# Binding an acidic face of an archaeal repeat protein

How does a small protein grip a surface lined with carboxylates? Acidic side chains are comfortable in water, and a binder that covers them must repay the lost hydration. This site, on an archaeal disaggregatase related repeat protein, mixes them with exposed backbone, aliphatic patches and aromatic rings.

Target: MNRIFWIVAMTALLGTTAEAFDLTGDWEAEGADFYIRQVNDTIWWYGENSAEEPTWTSVACGTVEGDTVSVNWADVPKGNATIMGTAVLKVISEDELQLVDQTGGFGGEDWEGLKLLRINRGF

Starting binder: SEIERLKRILAILRTIRDTIIEALENDGDVSPETIKKVRIFLLRIIRNLVKEIRALKRELGLPDNEVQ

The two are predicted to dock like this:
């Protein structure tokens, strides 16, 4: 009885600790800027490959479960691209995300090496 | 082509970045905050080359297959 209680309590504490990272902030990849907002388990972002004359701009919405971020993304009209898909990122640390899966062309040819690095927390 | 040459340089820069970061992480005396600053510095160098490749593709009328 006491060991089961401690196992459940430690599992609950670890789950709470796993949600300690708030991914809200400004992030950079090799060829793009991402602006991420997280509210509880829900995440949105806006991404662009240039502030001035982007060839693509994109929005995404999805969820954070543990260290896994899963989104649906779609290009929006500020840029000229018109594709959409999914992306799965792993939270490596509070300041580093690694793309681990995608559909639709997220990350381009070198998508398997794509990382996002946090520049600041934004707000 | 010039684009292919710049892409080979990009691959070299990525390898240098990974080697430097791995060395810093294994040092034990380098703070996580310092490693983060070095990661961002190396990222910014790579971003400059990516911007040059994008600009050259634009001049040549080639498709841009970058990150979404």

The minibinder has two helices and a C-terminal tail. Each trial mutates the reference, meaning the best design so far. All structures and binding outcomes here are computed, and would take experiments to confirm.

## The helices and the acidic strands

Trial 1. What follows from changing R to H at position 44?

Prediction: The variant is a better predicted binder. On helix 2, a salt bridge to target E28 becomes a hydrogen bond, which does not by itself explain the gain. H44 enters the reference.

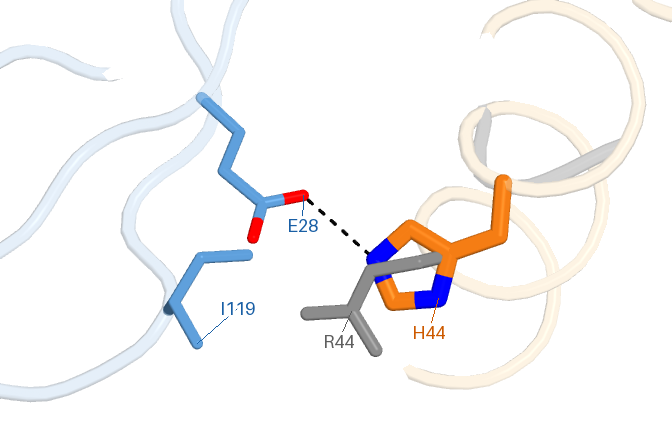
R to H at position 44 beside target E28 and I119, with the old side chain gray, the new orange and target residues blue. Each close-up shows one of several predicted models, with close polar atoms joined by dashes; the discussion ignores those that don't recur across predictions.

Trial 2. How about R to V at position 14 with R to K at position 54?

Prediction: The pair is predicted to impair binding severely, and no reliable pose emerges. In the reference, R14 on helix 1 forms salt bridges with target E30 and D110, while R54 on helix 2 hydrogen-bonds to the target backbone at G31 and N49. Valine cannot pair with acids, a plausible but unisolated cause.

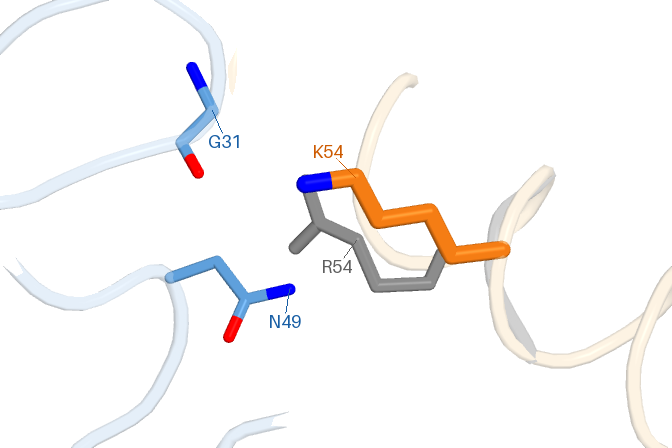
R to K at position 54, laid onto the earlier pose, near target G31 and N49.

Trial 3. What of R to A at position 14 with R to F at position 47?

Prediction: This is a far poorer predicted binder, with no dependable placement. Binder R47 normally pairs with target E28 and D33 and hydrogen-bonds to the backbone of A29 and A32. Removing it along with R14 probably leaves the acidic cluster short of partners.

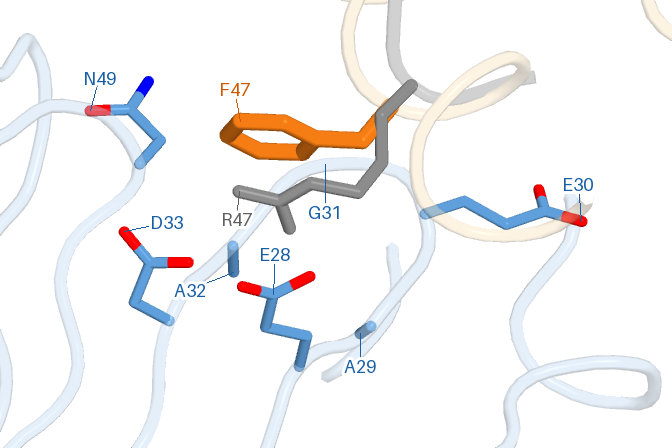
R to F at position 47, laid onto the earlier pose, among target E28, E30, A32 and D33.

Trial 4. And K to E at position 7 with I to V at position 46?

Prediction: These mutations are predicted to be very harmful, leaving the pose uncertain. Binder K7 only grazes target E109, while I46 rests against target E30. Charge repulsion, a shorter packing side chain or both could be responsible.

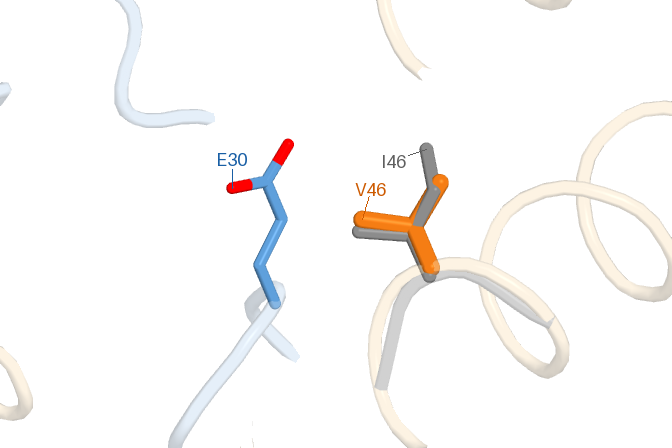
I to V at position 46, laid onto the earlier pose, beside target E30.

Trial 5. What happens with R to Q at position 39 and L to D at position 43?

Prediction: A much poorer predicted binder results, and it cannot be placed with confidence. In the reference, R39 pairs with target E96, and L43 lies against target E28, E30 and L117. Glutamine gives up a charge, and aspartate would presumably be repelled where leucine fits.

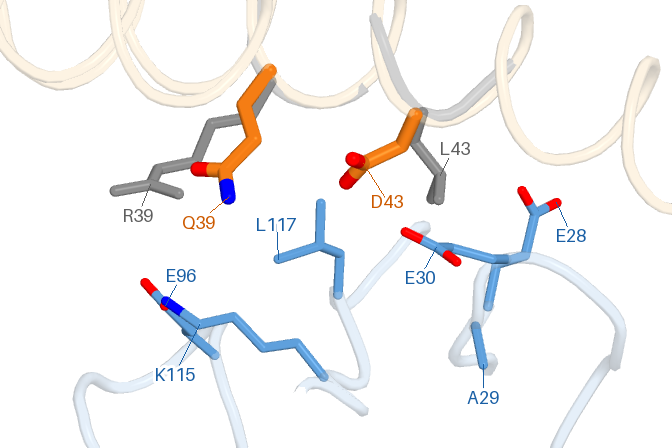
L to D at position 43 and R to Q at position 39, laid onto the earlier pose, with target E28, E30, E96 and L117.

## The tail and the helical face

Trial 6. In the tail, what does V to F at position 67 do?

Prediction: It is predicted to be neutral. Valine only brushes target W56 and a glycine-rich loop, whereas phenylalanine settles against target G31 and W56 and bonds to W56 through its backbone. Closer contact brings no evident gain, so V67 stays.

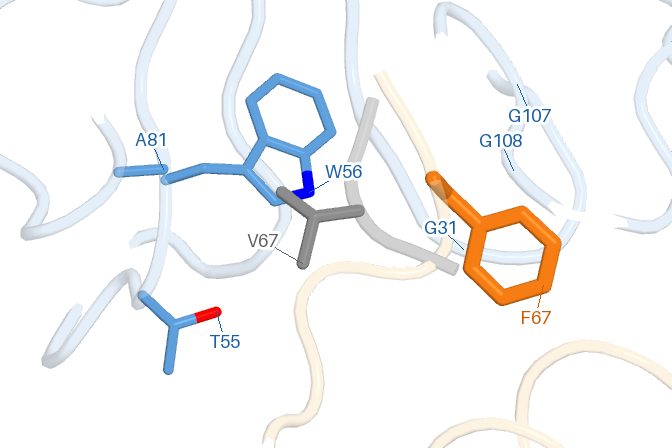
V to F at position 67 near target G31, W56, G107 and G108.

Trial 7. What about R to K at position 39 with N to R at position 48?

Prediction: Together they are predicted to improve binding. K39 keeps the salt bridge to target E96, loses contact with L117 and no longer crowds the target's positive K115. Position 48 has no lasting contact either way, while binder V67 gains packing against target W73. Reduced repulsion or greater overall positive charge may help, but the effects are not separated. Both mutations are carried forward.

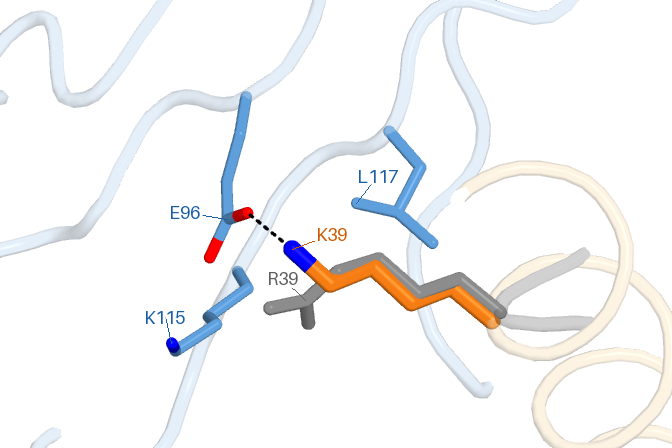
R to K at position 39 with target E96, K115 and L117.

Trial 8. How does R to K at position 47 fare?

Prediction: It is predicted to impair binding. Lysine still pairs with target E28 and D33, but the hydrogen bonds to the backbone of A29 and A32 vanish, and binder V67 leaves target W73. Charge alone seems insufficient: arginine's broad guanidinium group can serve acids and backbone carbonyls at once.

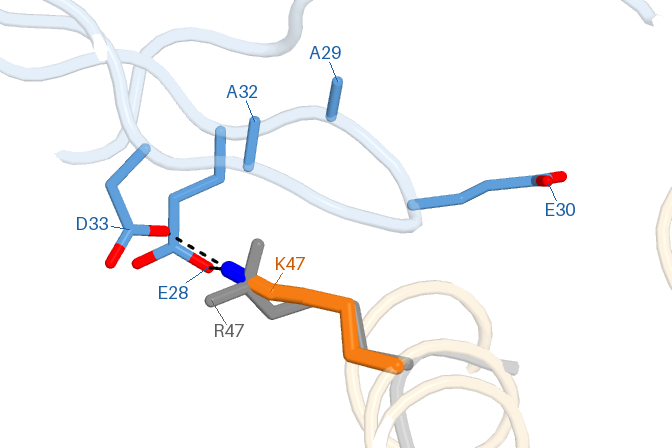
R to K at position 47 among target E28, A29, A32 and D33.

Trial 9. What comes of R to K at position 14 with R to N at position 58?

Prediction: The variant is a far poorer predicted binder. K14 holds target E30 but loses D110, and N58 drops a hydrogen bond to the backbone of target E53. Lysine may be unable to span the acids as arginine does, though either mutation could contribute.

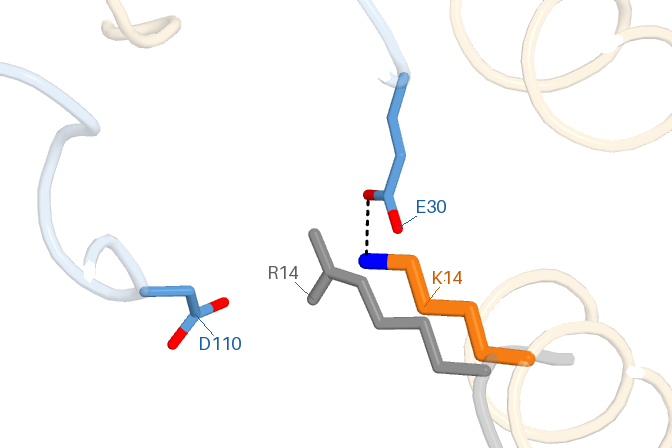
R to K at position 14 with target E30 and D110.

Trial 10. And I to V at position 46 with V to A at position 50?

Prediction: Binding is predicted to be greatly impaired. V46 still meets target E30, but A50 scarcely reaches it, and binder R54 loses its bond to the backbone of target G31. Trimming side chains on neighbouring helical turns probably loosens the fit around E30.

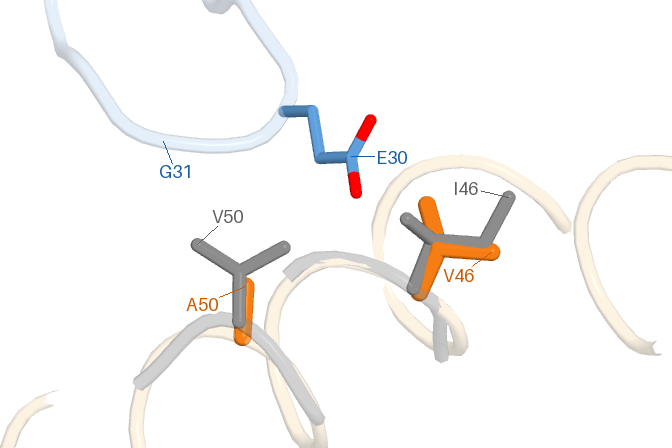
I to V at position 46 and V to A at position 50 beside target E30 and G31.

Trial 11. What follows from R to Q at position 54 with Q to H at position 68?

Prediction: The pair is predicted to be harmless, without benefit. Q54 gives up the backbone bonds to target G31 and N49, while residue 68 moves from target G107 and L114 onto W56, I83 and F106. The effects may cancel, or each may be small. The reference stands.

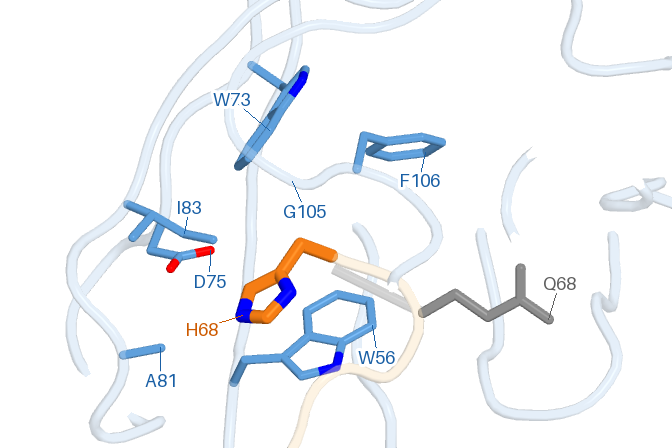
Q to H at position 68, with the old binder laid onto the new pose, near target W56, I83 and F106.

## The rim and centre of the site

Trial 12. What do K to H at position 36 and E to R at position 66 bring?

Prediction: They are predicted to be helpful. Early in helix 2, H36 stays against target D95 but trades that salt bridge for a hydrogen bond to the backbone of target R118. In the tail, E66 offered a backbone bond to target W56; R66 lies against W56 and I83, pairs with D75 and bonds backbone to backbone with G108. Arginine plausibly suits an aromatic ring beside an acid, although the credit belongs to the pair. Both join the reference.

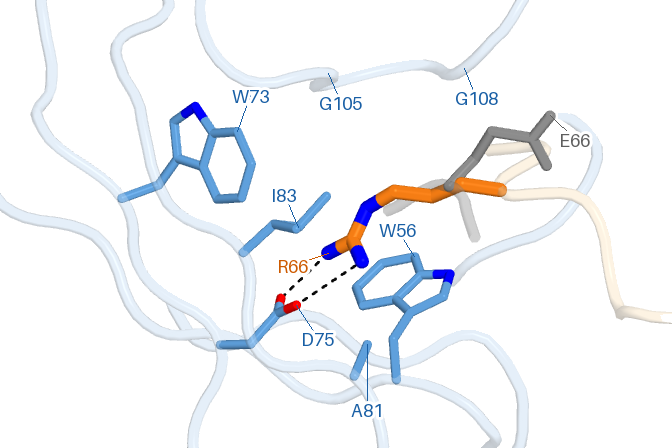
E to R at position 66 among target W56, D75, I83 and G108.

Trial 13. In this setting, what does H to R at position 44 do?

Prediction: Predicted binding is about unchanged. The salt bridge to target E28 returns in place of the hydrogen bond. Histidine's earlier advantage may therefore depend on the rest of the binder. H44 is retained.

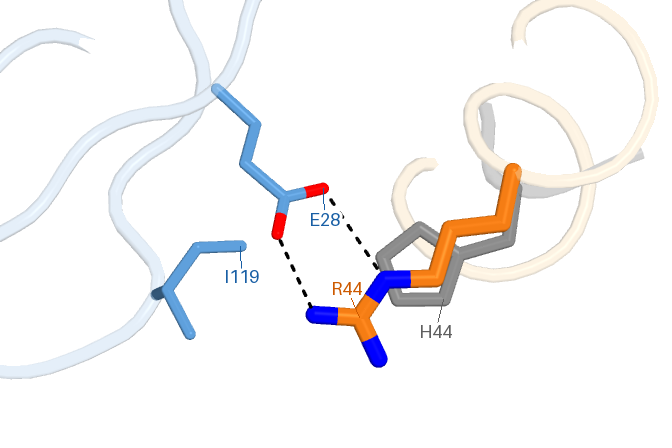
H to R at position 44 beside target E28 and I119.

Trial 14. How about R to S at position 54?

Prediction: This mutation is predicted to be neutral. Serine abandons target G31 and N49, and binder R58 and D64 lose polar contacts nearby. These interactions apparently add little, which points toward position 14 as the trouble in trial 2. The reference keeps R54.

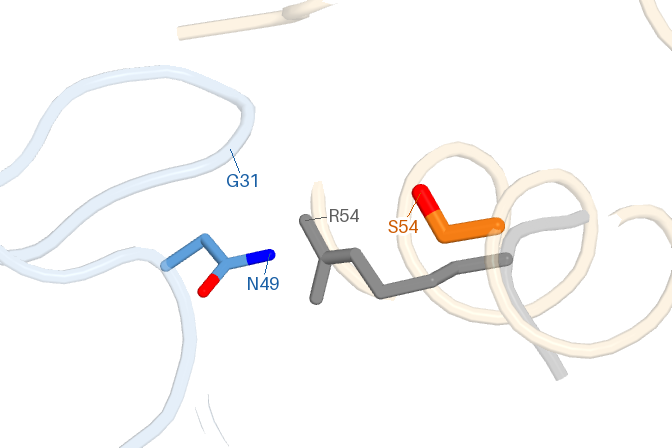
R to S at position 54 near target G31 and N49.

Trial 15. What of L to A at position 43 with Q to F at position 68?

Prediction: The combination is predicted to be very harmful. A43 loses target E28 and E30 and hardly reaches L117, while binder R47 loses its bond to target A29. F68 nestles among target F34, W56 and F106 but forfeits the hydrogen bonds to E30, G31 and G107. Lost leucine packing would agree with trial 5, though the tail may share the blame.

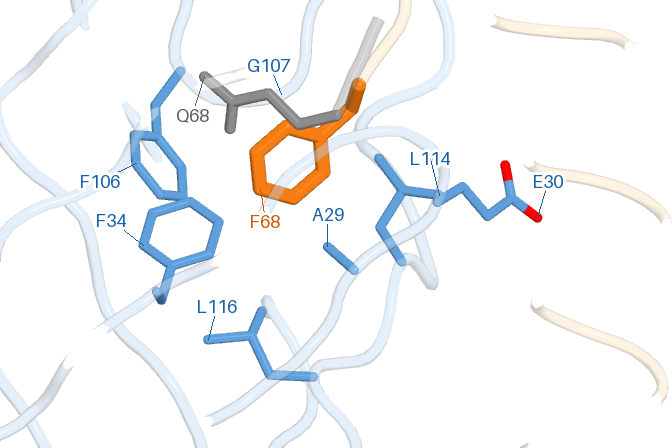
Q to F at position 68 among target F34, F106, G107 and L114.

Trial 16. What happens with H to F at position 44 and R to H at position 47?

Prediction: We get a much poorer predicted binder. F44 touches target E28 without a hydrogen bond. H47 bonds to E28 and the backbone of target A29 and G31, but the salt bridges to E28 and D33 are gone. Mostly uncharged histidine probably compensates these acids poorly, although F44 may also cost something.

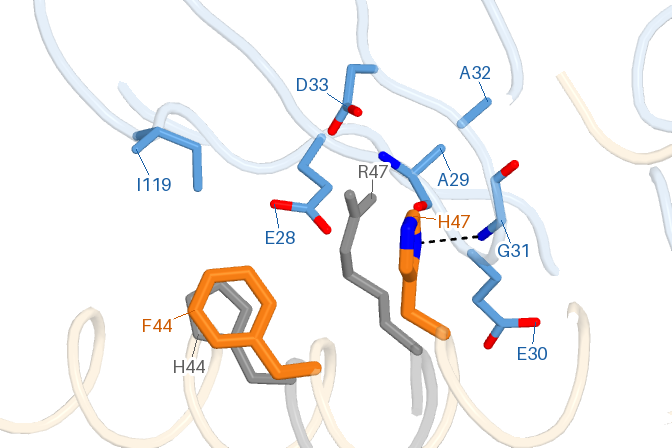
R to H at position 47 and H to F at position 44 with target E28, A29, G31 and D33.

Trial 17. How do R to N at position 54 and R to K at position 58 fare?

Prediction: They are predicted to leave binding much the same. N54 makes no persistent contact, and K58 keeps the salt bridge to target E53 without the backbone bond. This end of helix 2 again looks tolerant. Neither mutation is kept.

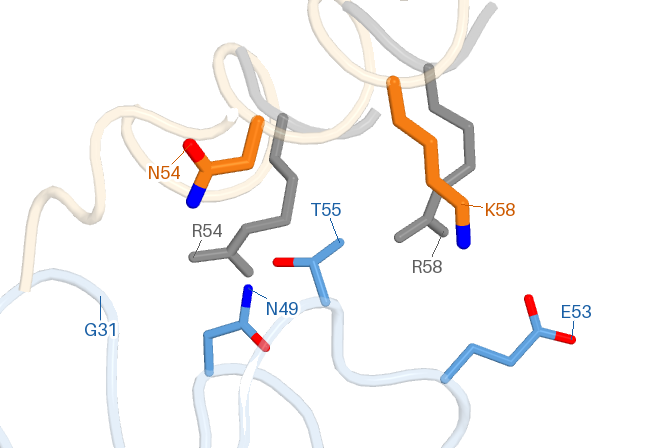
R to N at position 54 and R to K at position 58 near target G31, N49 and E53.

## The whole interface

The best design comes from trial 12 and is a far better predicted binder than the start, with a confidently modelled interface. It carries H36, K39, H44, R48 and R66.

Final binder: SEIERLKRILAILRTIRDTIIEALENDGDVSPETIHKVKIFLLHIIRRLVKEIRALKRELGLPDNRVQ

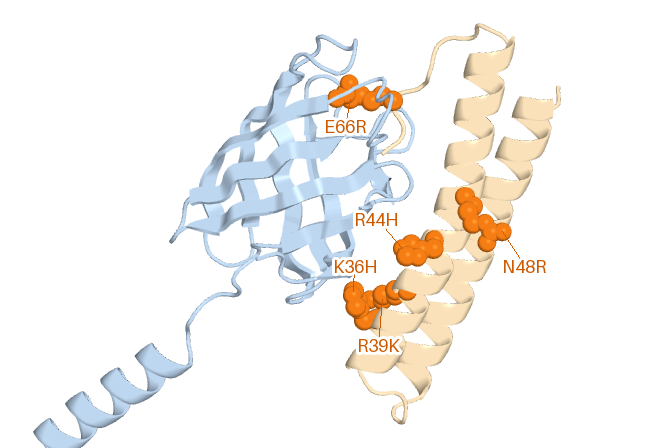
The final complex, with the target pale blue, the binder pale orange and side chains that differ from the start as orange spheres.

What does this target want? The predictions favor arginine at binder position 47, where it engages both acids and backbone and even lysine falls short. They also favor arginine at 14, between target E30 and D110, and aliphatic L43, I46 and V50 around E30, though that evidence comes from paired mutations.

Around this core, they favor binder K39 together with R48, and H36 together with R66. Position 44 accepts histidine or arginine as a partner for target E28. Position 54 tolerates smaller polar residues, 58 accepts lysine, and extra bulk at 67 adds no evident benefit. The predictions argue against replacing the central arginines, shrinking the aliphatic side chains beside them, or introducing acids opposite the target's own.